# Nanobody design against a Chitinophaga acyl-ACP hydrolase

The target is a medium-chain acyl-[acyl-carrier-protein] hydrolase from Chitinophaga, possibly a single domain of it. Its site combines helices bearing aromatic and aliphatic side chains with an arginine-rich loop. Every structure and binding outcome here is a prediction from a computed interface, not a measurement.

Target sequence: MRINGVQLFIFPHAGGSEVSYVPVEKALLPETVASAICYAGRGRRIREPFQKDMNAMAMDCMSIVREKRKAGLPLVFLGHSLGALIAFETMNYMRRYDMELPELVFFSGRKGPAVAEKKNRSLLSDRELLAHLAIMGGIPDSFLEHPDFLSFYLPIIRNDLRLNDTYCYQQQEPFDIPFVVMNGVEDEHVGTEPALTWKEHTRAACYEEWLEGNHFYFSDTAVFCQTLSRYFSMHFPHLQLPRFKEFI

Starting nanobody: QVQLVETGGGLVQAGGSLRLSCAASGSTLNLMIMGWFRQAPGKEREFVATILLSTGRTYYADSVKGRFTISRDNGKNMVYLQMHSLKPEDTAIYYCAAAYELFFDEEEYYNYWGQGTQVTVSS

The two are predicted to dock like this:
């Protein structure tokens, strides 16, 4: 039986949502069924409480994957920043519950889960947090000045940073899944050798990609999606991916 | 799922007025904003106006500020765009849009779109 595409789940960064990844999803159509996961407490789930900790978050994401899984398509994950950590822990839960694991995983914008990160970003004052967000480049400056932004988005961002700040890595068996570690060349968050920090968590290949840009380098959607598609073609050569649009 | 249906488009003379309406149906409870975009022939779709459904706060593109007013009904299922002092450059297909987020000035921020209604302003 021919397989005509992949299913991609995208795990957003802190404060991110489905909207942040719509350009990526559009650029990968029709070959890739891509969807960004909506975490509790935002977007269509705004009335749900935040997840208590990383374990609760990973279990919730596992349930979403189970619900939306399309049989017959190869399963792929991509996680960016906090979402890389969430994707990793979701895979741990999926393994524990004997679910089908992804066949390829992209970890973007973060060092591996065993590397200690600076803590207490969730405890910064509103002013300090806004200054940090402005430097990272993930939110348009025009929105940082809107009167509703602080009261609405800062609690979401602060909660997401709390999940990262309180995360305690526990050693687990490496996966047998190829990893692709992708980062922006100007992203000071990831250091010089992020792929080495991910390599210990898989017995399969661990690839490294550096693209132009900062922590939010995937905003250059064309280059980002071309890189993803190259790995899809490399890893799923039996698929008849259409010679496809080089645009949009 | 949310469906959006625009009404009220048509032909009008320069200096005239039109009122566009957008009816939202389906799972509308968690929508945060509704707004209007427009696309003139040969141009990209551009932001016109948005309203925050919880507070009624409004935002406008500079090109329409002072001439257009976005409003909503109390039920939050209807949004209106009142257009005054229309100019030939306002000629476009006007689209209603809705989103779960507060970001409002790019089309990528919106989850649902109507089919569009034609507004033609004759000189």
């Amino acid at each position: 039986m021919r397989i005509n595409g992949v299913q991609l789940f995208i795990f957003p960064h802190a404060g991110g949502s489905e909207v942040s990844y719509v350009p990526v999803e559009k650029a990968l159509l029709p070959e890739t069924v891509a969807s960004a996961i909506c975490y509790a407490g935002r977007g269509r789930r705004i009335r749900e409480p935040f997840q208590k900790d990383m374990n609760a978050m990973a279990m919730d994401c596992m349930s979403i994957v189970r619900e939306k899984r399309k049989a017959g398509l190869p399963l792929v994950f991509l996680g960016h920043s906090l979402g890389a950590l969430i994707a990793f822990e979701t895979m741990n839960y999926m393994r524990r519950y004997d679910m089908e694991l992804p066949e390829l995983v992209f970890f973007s914008g973060r060092k591996g889960p065993a590397v200690a990160e600076k803590k207490n970003r969730s405890l910064l004052s509103d002013r300090e947090l806004l200054a940090h967000l402005a430097i990272m480049g993930g939110i348009p400056d025009s929105f940082l000045e809107h009167p509703d932004f602080l009261s609405f988005y800062l609690p979401i961002i602060r909660n997401d940073l709390r999940l990262n700040d309180t995360y305690c890595y526990q050693q687990q068996e490496p996966f047998d899944i190829p990893f692709v570690v992708m980062n922006g060349v100007e992203d000071e968050h990831v250091g010089t050798e992020p792929a080495l920090t991910w390599k210990e968590h898989t017995r399969a290949a661990c690839y490294e990609e550096w693209l132009e840009g900062n922590h939010f380098y995937f905003s250059d959607t064309a280059v980002f999606c071309q890189t993803l598609s190259r790995y899809f073609s490399m890893h799923f050569p039996h698929l008849q991916l259409p010679r496809f649009k080089e645009f949009i | 799922q949310v469906q959006l249906v625009e009404t009220g488009g048509g032909l009008v003379q320069a200096g005239g007025s039109l009122r566009l309406s957008c009816a939202a149906s389906g799972s509308t409870l968690n929508l945060m904003i509704m707004g209007w975009f427009r696309q003139a022939p040969g141009k990209e779709r551009e932001f016109v106006a948005t309203i925050l459904l919880s507070t009624g706060r409004t935002y406008y593109a500079d090109s329409v500020k002072g001439r257009f007013t976005i409003s909503r009904d109390n039920g939050k299922n209807m949004v209106y765009l009142q257009m005054h002092s229309l100019k030939p450059e306002d000629t476009a297909i006007y689209y209603c849009a809705a989103a779960y987020e507060l970001f409002f000035d790019e089309e990528e921020y919106y989850n649902y779109w109507g089919q569009g209604t034609q507004v033609t302003v004759s000189s």

Numbering is sequential along each chain rather than by an antibody scheme. Each candidate mutates the incumbent, the best binder so far, and only improvements carry forward.

## 1. T55->S

Binder T55, in CDR2, has no steady target contact. Against the target, T55->S makes for a better predicted binder and becomes the incumbent. S55 only grazes target D148, too little to explain the gain.

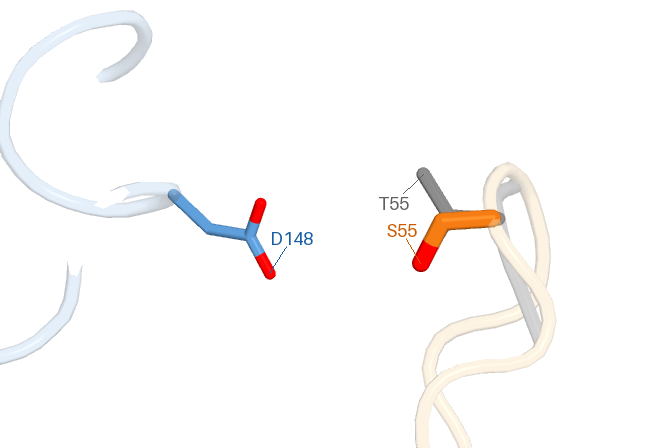
T55->S near target D148, with the old side chain gray, the new one orange and target residues blue. Here and below, any dashes link polar atoms that lie close in one sampled model; the text follows the consensus of the predictions, so the two can differ.

## 2. E101->D

Binder E101, in CDR3, hydrogen-bonds to target S17 and Y153 and rests against V19. Once E101->D is made, the predicted interaction is severely undermined. No reliable pose emerges. Aspartate keeps the charge but is one methylene shorter, so it probably cannot reach both partners.

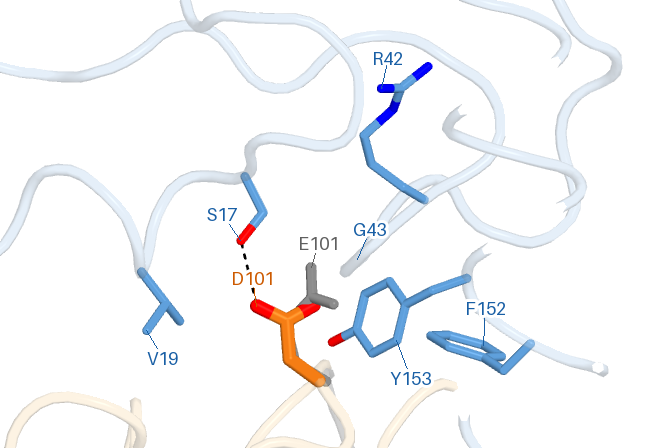
E101->D among target residues including S17, V19 and Y153.

## 3. L102->I and F103->W

In CDR3, binder L102 contacts target D148, F152 and Y153, with a backbone hydrogen bond to Y153. Binder F103 nestles against target F143, F149 and Y153. With both mutations, the nanobody is predicted to bind more loosely. Its placement is uncertain. The larger indole or isoleucine's branching may fit poorly, but this pair cannot separate them.

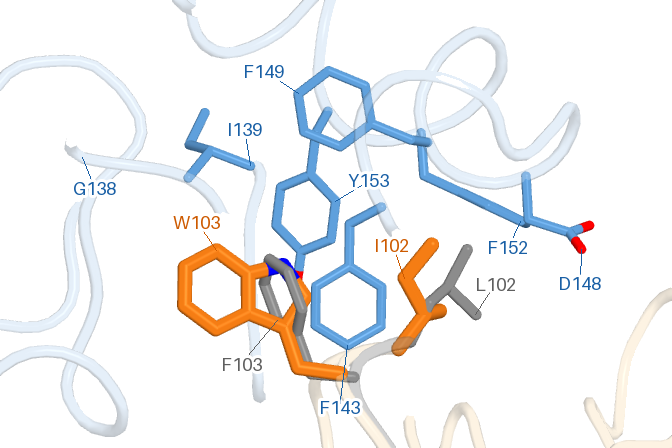
L102->I and F103->W beside target F143, F149, F152 and Y153.

## 4. S55->G and Y59->L

In CDR2, binder S55 grazes target D148, and binder Y59 leans on target H146. Predicted affinity falls far below the incumbent's. The new contacts are unresolved. Glycine may loosen the loop, and leucine may poorly replace a ring lying against histidine.

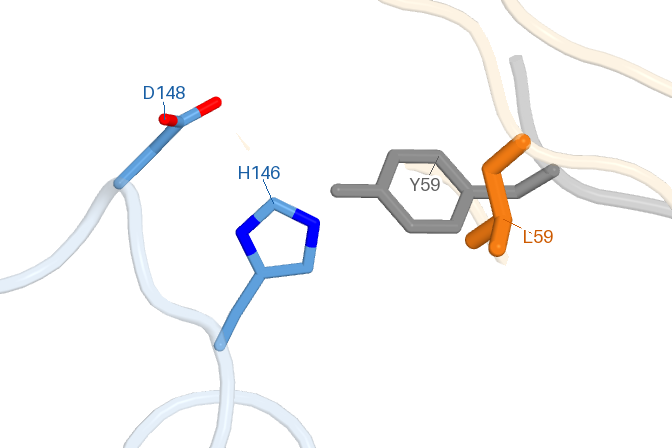
Y59->L beside target H146 and D148.

## 5. L29->M and Y112->T

Binder L29, in CDR1, lies against target R47 and hydrogen-bonds to it through the backbone. Binder Y112, in CDR3, hydrogen-bonds to target R44. These mutations make for a worse predicted binder, with no dependable pose. Threonine is probably too short to reach R44, though flexible methionine could also contribute.

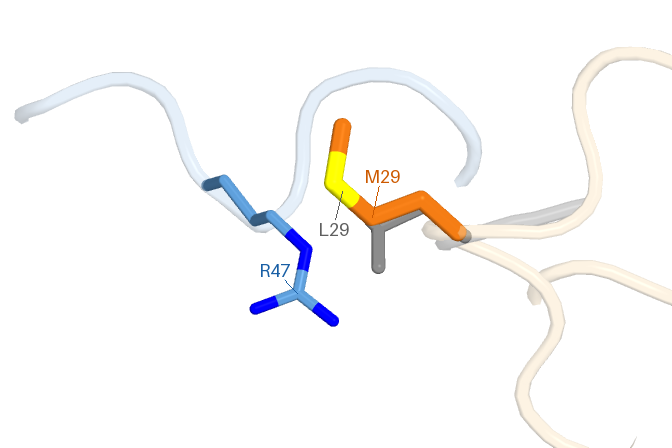
L29->M beside target R47.

## 6. L102->N

Binder L102 sits against target D148, F152 and Y153. Once it becomes asparagine, the modelled interaction is greatly weakened. The nanobody cannot be placed confidently. Asparagine is similar in size but polar, which suggests that the aromatic patch needs a hydrophobic partner.

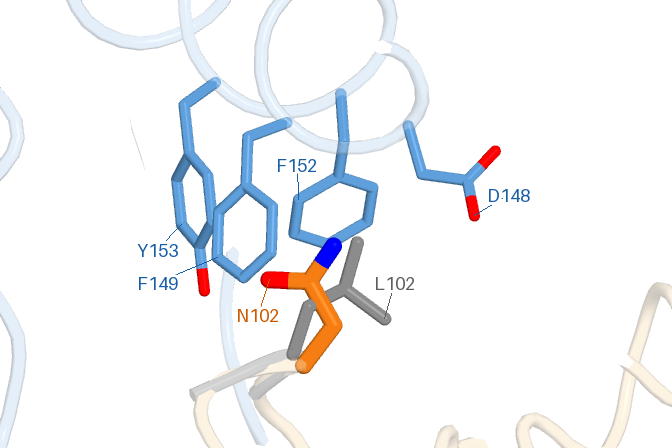
L102->N, overlaid on the earlier design's pose, with target D148, F149, F152 and Y153.

## 7. Y100->E

Binder Y100, in CDR3, covers target G43 and R44. With Y100->E, the nanobody is expected to bind far more loosely. Its pose is unsettled. A possible salt bridge to arginine apparently cannot replace a flat ring over the loop.

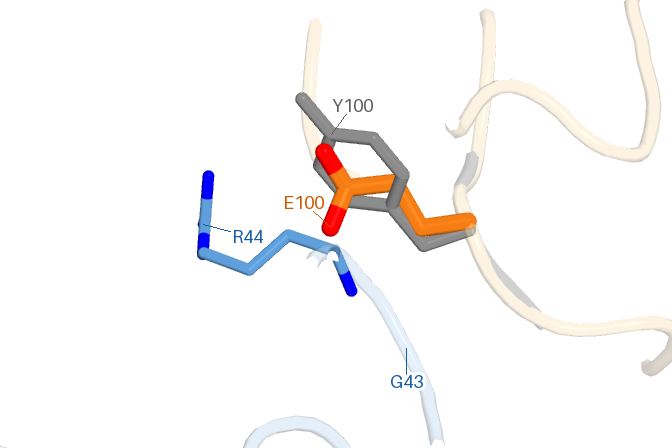
Y100->E, overlaid on the earlier design's pose, with target G43 and R44.

## 8. Y100->R and N111->H

Binder Y100 covers target G43 and R44, while binder N111, also in CDR3, brushes target E18 and R44. Computed affinity is sharply diminished versus the incumbent. No contacts can be assigned reliably. Arginine may be repelled by target R44, although the histidine's share is unknown.

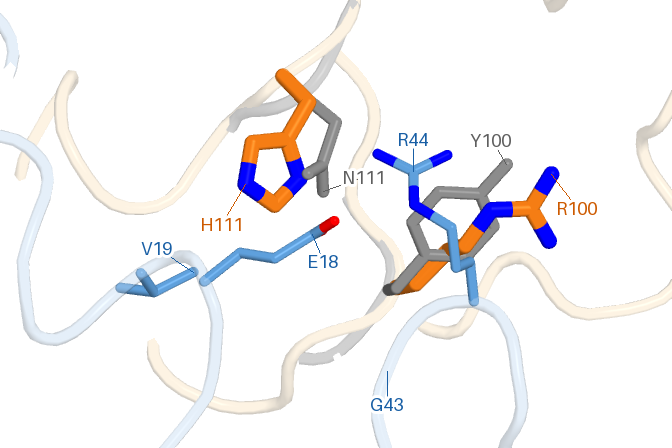
Y100->R and N111->H, overlaid on the earlier design's pose, with target E18, G43 and R44.

## 9. N30->S and F103->L

Binder N30, in CDR1, hydrogen-bonds to target R47 and the R44 backbone, and touches I46 and R47. Binder F103 meets target F143, F149 and Y153. Against this target, the pair makes for a weaker predicted binder. The geometry is uncertain, but serine may lack the amide's reach, and leucine offers less surface to the aromatic cluster.

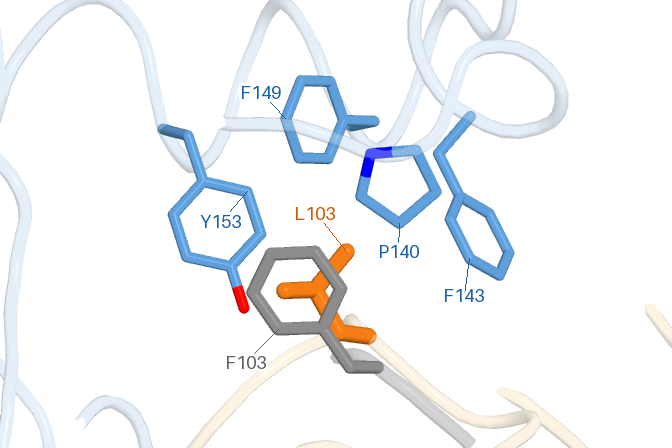
F103->L beside target P140, F143, F149 and Y153.

## 10. L29->E and N30->L

Binder L29 and N30 both hold target R47, and N30 also engages target R44 and I46. Once both are mutated, the predicted interaction is undermined. No trustworthy pose results. Leucine cannot make side-chain hydrogen bonds, and any attraction between glutamate and R47 seems insufficient to compensate.

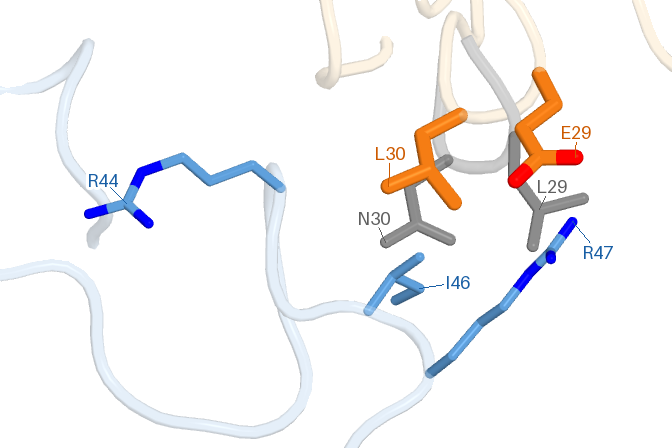
L29->E and N30->L beside target R44, I46 and R47.

## 11. Y59->L and Y109->I

Binder Y59 contacts target H146, and binder Y109, in CDR3, contacts target V19 and F143. With both rings replaced, the nanobody is predicted to bind much more loosely. Its orientation is unclear. Y59->L also appears in candidate 4's large loss, making it a suspect, though neither candidate isolates it.

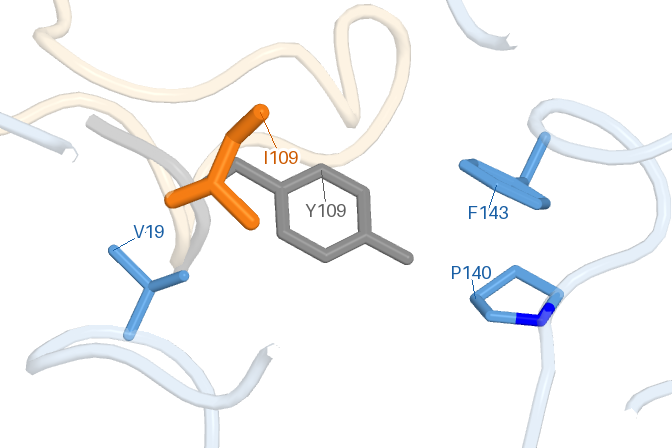
Y109->I beside target V19, P140 and F143.

## 12. Y100->Q

Binder Y100 lies over target G43 and R44. With glutamine there, predicted affinity is greatly diminished. The complex has no dependable arrangement. Acidic, basic and neutral replacements have all accompanied large losses, which points to the missing ring more than to charge.

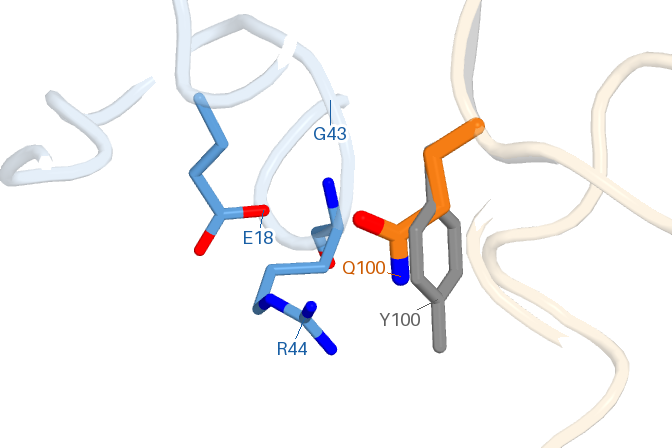
Y100->Q, overlaid on the earlier design's pose, with target E18, G43 and R44.

## 13. E108->Y

Binder E108, in CDR3, rests on target V22. E108->Y makes for a better predicted binder and joins S55 in the incumbent. Y108 covers target V22 and P23, and binder R57 gains contact with target P147. A ring probably suits this nonpolar helix surface better than a carboxylate, which is costly to strip of water.

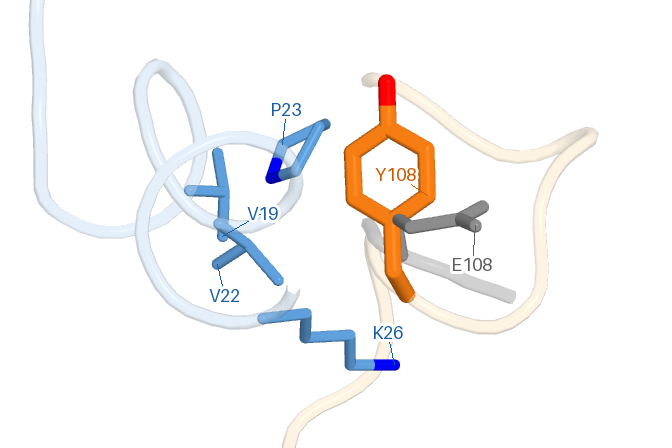
E108->Y beside target V19, V22, P23 and K26.

## 14. N30->H and D105->N

Binder N30 hydrogen-bonds to target R44 and R47 and touches I46. Binder D105, in CDR3, skims target F143. Once both mutations are made, the modelled interaction is severely weakened. N105 settles against F143, but H30 only brushes R44, and binder L29 loses its backbone hydrogen bond to R47. The lost CDR1 network is the likelier cause, although neither mutation is tested alone.

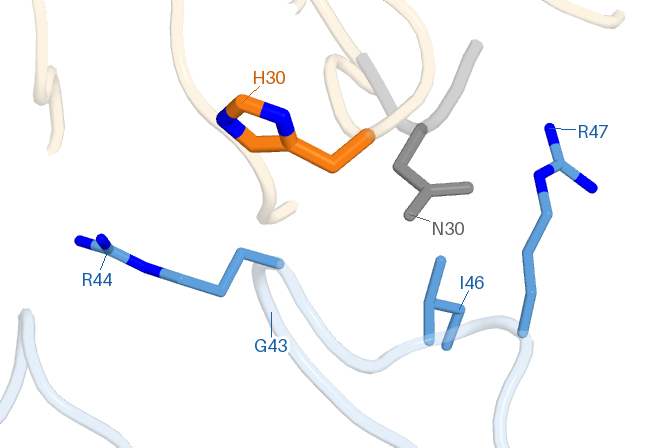
N30->H beside target G43, R44, I46 and R47.

## 15. F103->Q

In the incumbent, F103 presses on target F143 and Y153. With F103->Q, the nanobody is expected to bind more loosely. Q103 contacts target F149 instead. Binder F104 also picks up F149, while binder R57 loses target P147. A polar amide seems a poor substitute for ring-to-ring packing.

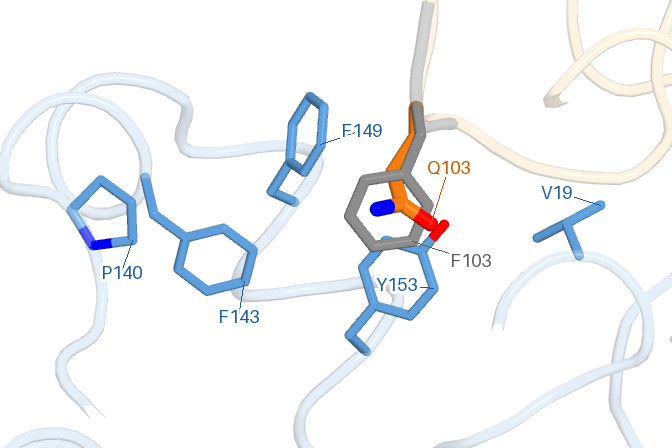
F103->Q beside target F143, F149 and Y153.

## 16. M32->Q and L102->I

Binder M32, in CDR1, touches target F152. Binder L102 contacts target F152 and Y153, with its backbone hydrogen bond to Y153. Predicted affinity improves, and this candidate becomes the incumbent. Both new residues keep those contacts, and I102 adds target D148. Isoleucine preserves hydrophobicity, and glutamine may suit the patch's edge, but neither earns sole credit. Since I102 is tolerated here, F103->W is the likelier problem in candidate 3.

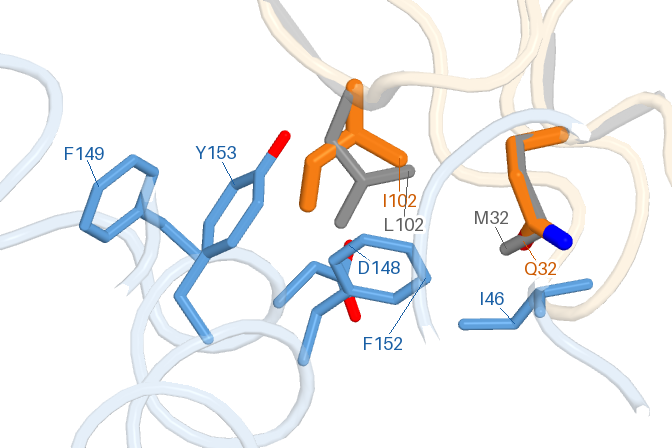
M32->Q and L102->I beside target D148, F152 and Y153.

## The best design

The best design carries M32->Q, T55->S, L102->I and E108->Y. It is predicted to bind far better than the start, with moderate confidence in the modelled interface.

Final sequence: QVQLVETGGGLVQAGGSLRLSCAASGSTLNLQIMGWFRQAPGKEREFVATILLSSGRTYYADSVKGRFTISRDNGKNMVYLQMHSLKPEDTAIYYCAAAYEIFFDEEYYYNYWGQGTQVTVSS

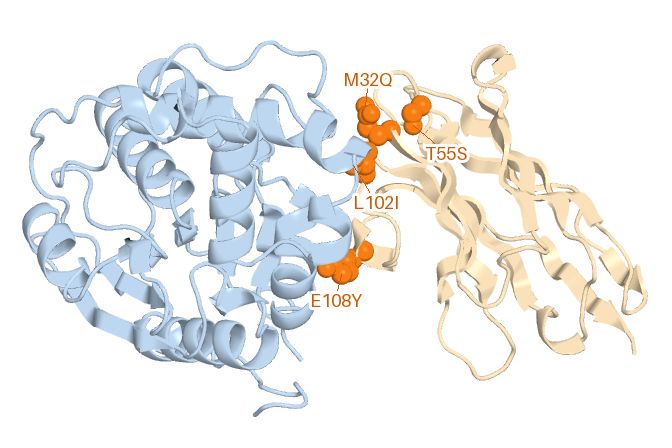
The final complex, with the target pale blue, the binder pale orange and side chains that differ from the start as orange spheres.

## What this target wants

The predictions favor hydrophobic CDR3 side chains against target F143, F149, F152 and Y153: leucine or isoleucine at binder position 102 and phenylalanine at 103. They also favor tyrosine at 100 over target G43 and R44, glutamate at 101 to reach target S17 and Y153, and tyrosine at 108 on target V22 and P23.

Paired mutations give less direct support for keeping binder N30, which hydrogen-bonds to the arginine loop, and binder Y59, against target H146. The salt bridge from binder R57 to target D148 appears in both the starting and final models but is untested.

The predictions argue against shortening binder E101, putting polar side chains at 102 or 103, or trading the ring at 100 for charge, even when that charge looks complementary.